The target is a Thoeris anti-defense 2-like domain-containing protein from Pediococcus.

Target sequence: MNIQEAVKQSLKTGKQFYRKSEGDQLTFEVSKSNRCIDIYRNGEKIYSWWNPRDNDLMANDWKIKE

Starting minibinder sequence: GPSVSLEELKALMDEAERIVNELEAKGDNASMADKLRALDAVEKVKKAYKALGSKEAAQIVRDFSRRVNPKLQKELGFEVPFN

Every structure described here, and every gain, loss or lack of change, is computed rather than measured.

The first variant combines K35R and F78I in the binder and is predicted to weaken binding. In the starting design, which serves as the baseline, K35 on helix 2 forms a salt bridge with target E22 while lying near the like-charged target R53. Loop residue F78 rests against target L26, I39 and Y47. The variant cannot be placed reliably on the target, and the effects of the two mutations cannot be separated.

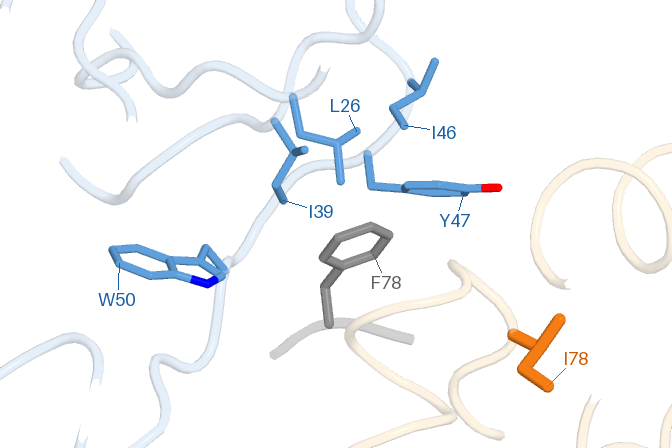
F78I on the baseline pose, with the old side chain gray, the new one orange, and target L26, I39, I46, Y47 and W50 blue. Here and below, any dashes link polar atoms that lie close in one sampled model; the text counts only contacts that most of the models share.

With Q73R, on helix 3, predicted affinity decreases. The glutamine lies against target N51 and hydrogen bonds to its backbone. No dependable complex emerges with arginine, so a longer, charged side chain may suit this spot less well than a neutral amide.

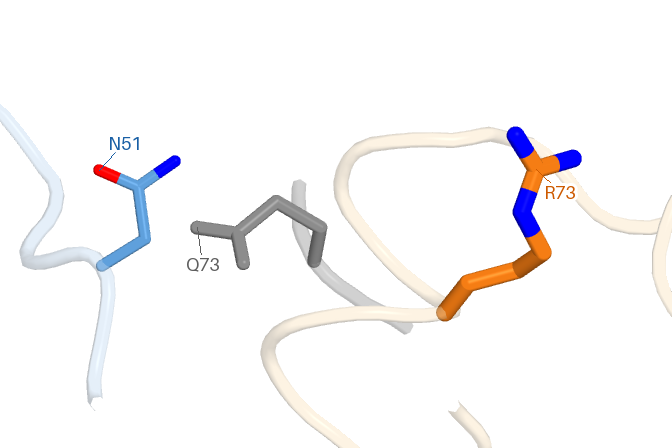
Q73R on the baseline pose, beside target N51.

The loop mutation V80I leaves predicted affinity about the same. Valine touches target Y47, whereas isoleucine finds no lasting partner. Binder E79 now meets Y47 and the backbone of binder K74 bonds to target R53, while binder L36 leaves target L26. These shifts may offset one another, and the baseline is kept.

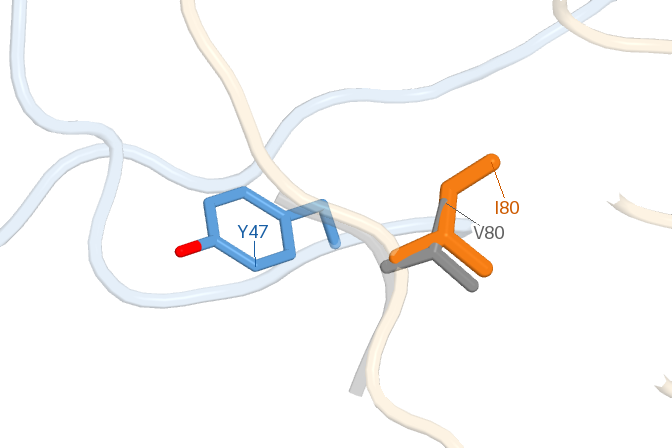
V80I beside target Y47.

Together, K35H and L36I on helix 2 are predicted to destabilize the complex. Histidine is shorter than lysine and mostly uncharged, so it probably gives up the salt bridge to target E22. Isoleucine, branched nearer the backbone, may not reach target L26 as leucine does. Without a trustworthy model of the bound variant, both explanations remain tentative.

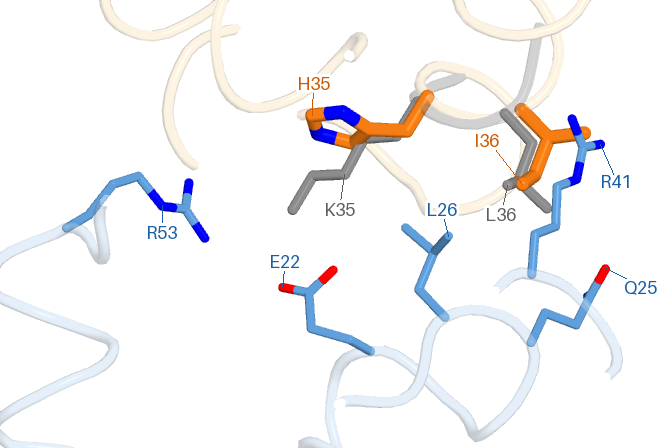
K35H and L36I on the baseline pose, with target E22, Q25, L26, R41 and R53.

L76E, on helix 3, is predicted to impair binding. The leucine only grazes target R53, yet the variant has no well-defined binding mode. Although glutamate could in principle pair with that arginine, nearby target D54 and D56 may repel it.

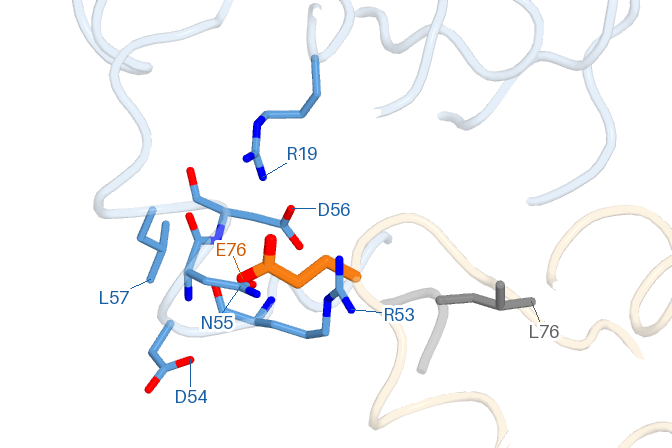
L76E on the baseline pose, near target R19 and R53 through L57.

Predicted affinity decreases with the loop mutation F78M. Methionine remains hydrophobic but yields no convincing bound arrangement, which suggests that the patch formed by target L26, I39 and Y47 prefers the flat, rigid ring of phenylalanine to a flexible chain.

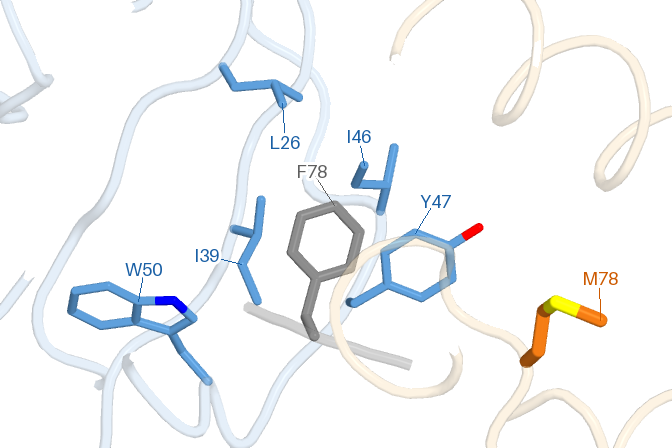
F78M on the baseline pose, among target L26, I39, I46, Y47 and W50.

The pairing of L76M on helix 3 with P81R in the loop is predicted to strengthen binding. Where leucine brushes only target R53, methionine also lightly touches target L26 and W50. Position 81 exchanges proline's contact with target Y47 for arginine's with target W49. Arginine often sits favorably against aromatic rings, but either mutation could supply the gain. This variant becomes the baseline.

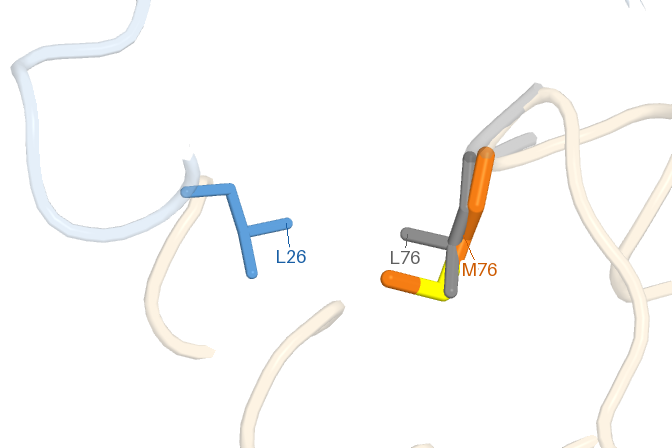
L76M beside target L26.

Adding M32Q and E43L, both on helix 2, is predicted to stabilize the complex. Methionine lies against target E22 and L26, whereas glutamine contacts target S21 and E22 and hydrogen bonds to the S21 backbone. Position 43 trades a hydrogen bond to target Y47 for nonpolar contact with target I46, and binder L39 also shifts from Y47 to I46. The backbones of binder K74 and G77 gain bonds to target R53 and W50, respectively. A better match of polar and nonpolar surfaces plausibly helps, and both mutations are carried forward.

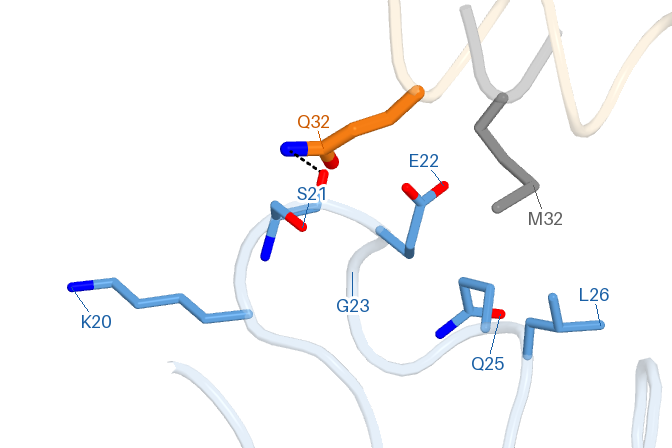
M32Q with target K20, S21, E22, G23, Q25 and L26.

A variant carrying K47R and F78W is predicted to diminish binding sharply. Binder K47, on helix 2, has no persistent target partner, while F78 now nestles among target L26, I39, I46 and Y47. The variant's placement is uncertain. Crowding by the larger indole ring is a reasonable suspicion, though K47R may contribute.

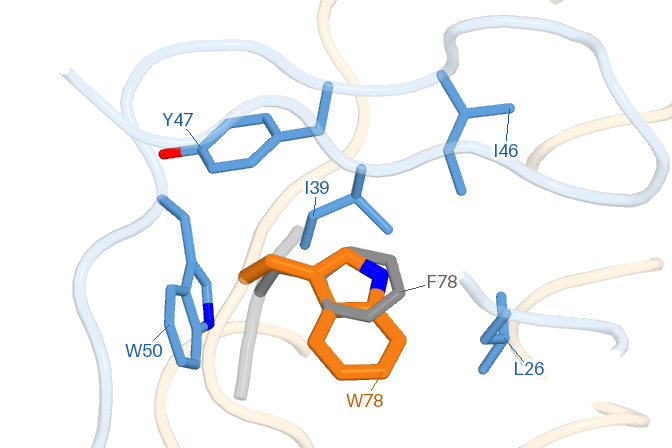
F78W among target L26, I39, I46, Y47 and W50.

K46R, on helix 2, is predicted to weaken binding. Lysine makes no consistent contact, whereas arginine hydrogen bonds to the backbone of target I46. Binder L36 also gains contact with target L26, and binder L43 with target R41. These added contacts do not explain the decline, and the baseline stands.

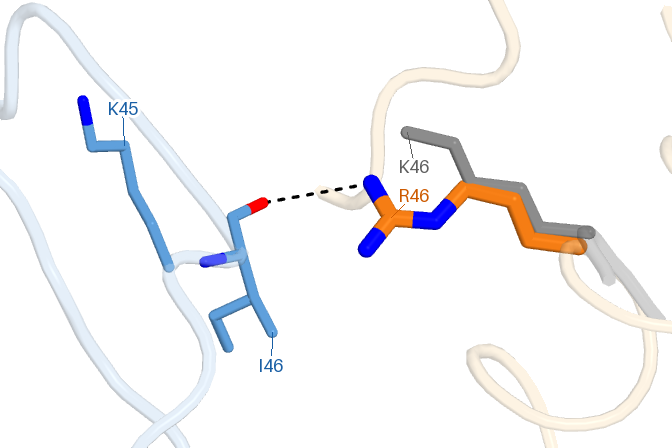
K46R beside target K45 and I46.

When L39D and D40L enter helix 2 together, predicted affinity decreases steeply. In the baseline, binder L39 leans on target I46 and binder D40 forms a salt bridge with target R41. The swap gives no credible complex, probably because it offers a charge to a hydrophobic surface and a hydrocarbon to a charge.

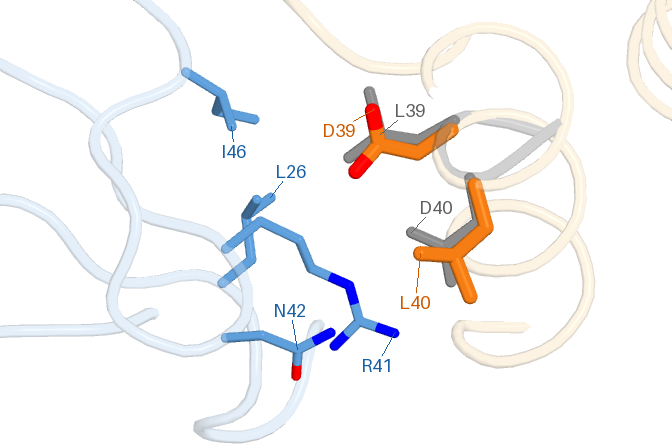
L39D and D40L on the baseline pose, with target L26, R41, N42 and I46.

Combining D40N with F78L is predicted to destabilize the complex greatly. Asparagine lacks the charge that pairs with target R41, and leucine offers less surface to target L26, I39, I46 and Y47. Either loss could matter, and the bound geometry is left unresolved.

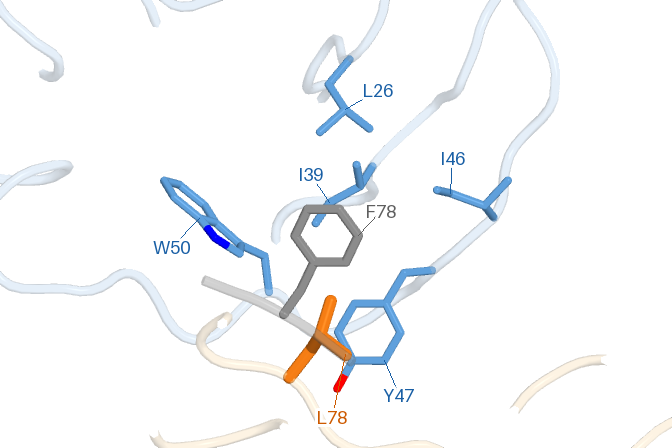
F78L among target L26, I39, I46, Y47 and W50.

E75F, on helix 3, is predicted to boost binding substantially. The glutamate bonds to target R53 through its own backbone, whereas phenylalanine merely skims that residue. Binder L36 regains target L26, but binder Q32 loses its contacts with target S21, and binder K35 its salt bridge with target E22. The contacts do not account for so large a gain. The mutation joins the baseline.

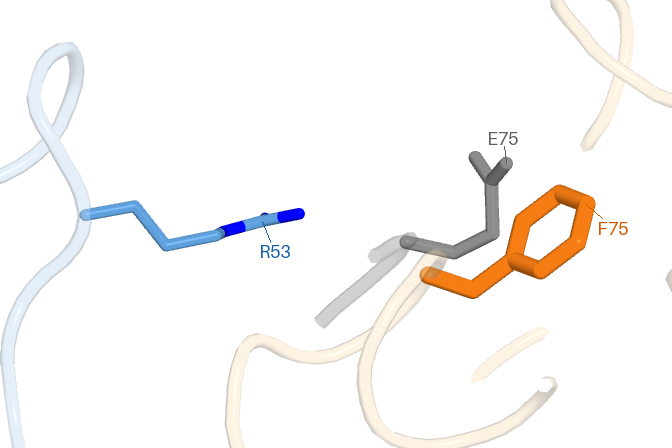
E75F beside target R53.

Introducing L43M on helix 2 and G77I in the loop is predicted to impair binding severely. Binder L43 sits against target I46, and G77 passes lightly by target W50, N51 and R53. No reliable placement is found for the variant. Glycine may permit a turn or close approach that isoleucine cannot, although its role is not separated from that of L43M.

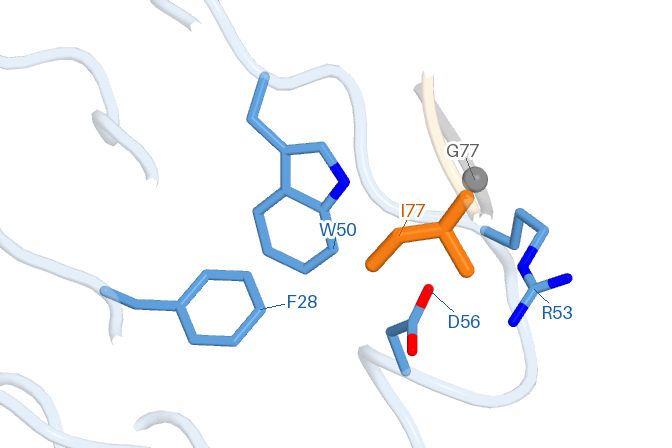
G77I with target F28, W50, R53 and D56.

Q32F, together with the reversion R81P, is predicted to diminish binding. Phenylalanine keeps glutamine's contact with target E22 and adds target L26, which binder L36 loses. In the current baseline, binder R81 lies along target Y47 and hydrogen bonds to it and to target S48, including the S48 backbone. Proline keeps only the packing against Y47. The missing hydrogen bonds are a plausible cost, but Q32F may share responsibility.

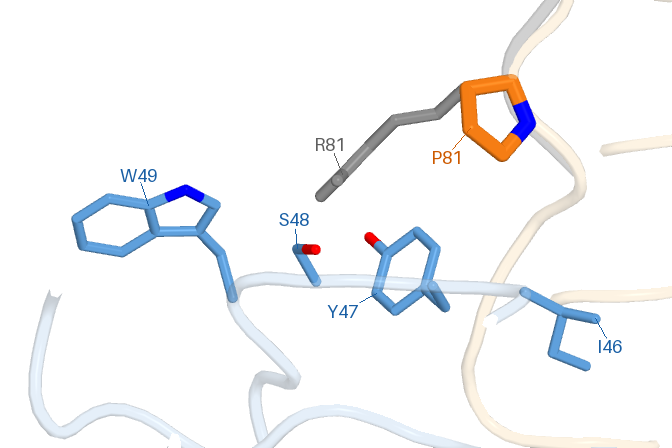
R81P with target I46, Y47, S48 and W49.

With F78L alone, predicted affinity decreases sharply. Leucine still reaches target I39 and Y47 but no longer L26 or I46. Binder L36 also loses target L26 and binder R81 lets go of target Y47, while binder Q73 gains a bond to the target N51 backbone. The phenyl ring appears both to fill this patch and to support the contacts around it.

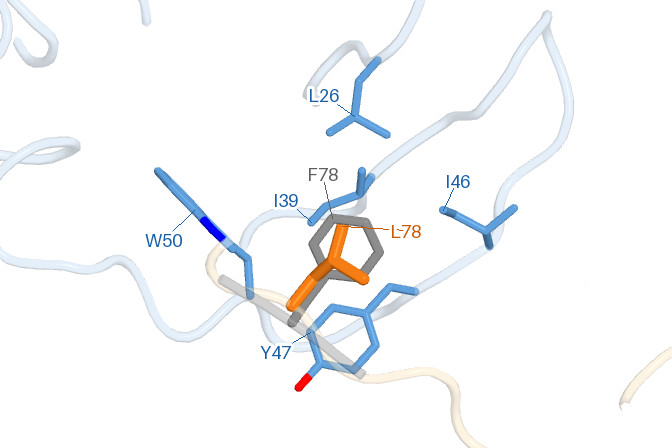
F78L with target L26, I39, I46, Y47 and W50.

The best design overall is the baseline established by E75F. It carries M32Q, E43L, E75F, L76M and P81R, has a confidently modelled interface, and is predicted to bind far more strongly than the starting design.

Final sequence: GPSVSLEELKALMDEAERIVNELEAKGDNASQADKLRALDAVLKVKKAYKALGSKEAAQIVRDFSRRVNPKLQKFMGFEVRFN

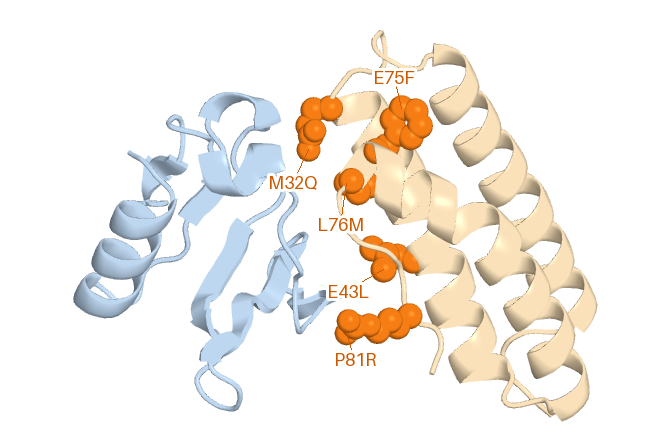
The final complex, with the target pale blue, the binder pale orange, and side chains that differ from the start as orange spheres.

The predictions favor a binder that covers target L26, I39, I46 and Y47 with phenylalanine at position 78. Methionine and leucine each fare worse there, as do the paired variants containing isoleucine or tryptophan. On helix 2, the favored design extends this nonpolar surface with L36 against target L26, and L39 and L43 against target I46.

Polar contacts complete the interface: an acidic binder D40 pairs with target R41, binder R81 hydrogen bonds to target Y47 and S48, and the binder K74 backbone bonds to target R53. Binder Q32 rests against target E22. Phenylalanine is strongly favored over glutamate at position 75 despite little direct contact, whereas Q32, L43, M76 and R81 are supported only as members of pairs.

The predictions argue against exchanging the nonpolar and acidic residues at binder positions 39 and 40, against glutamate at 76, and against arginine at 46 or 73. On the less certain evidence of paired mutations, they also favor keeping the charge at 40 and the glycine at 77.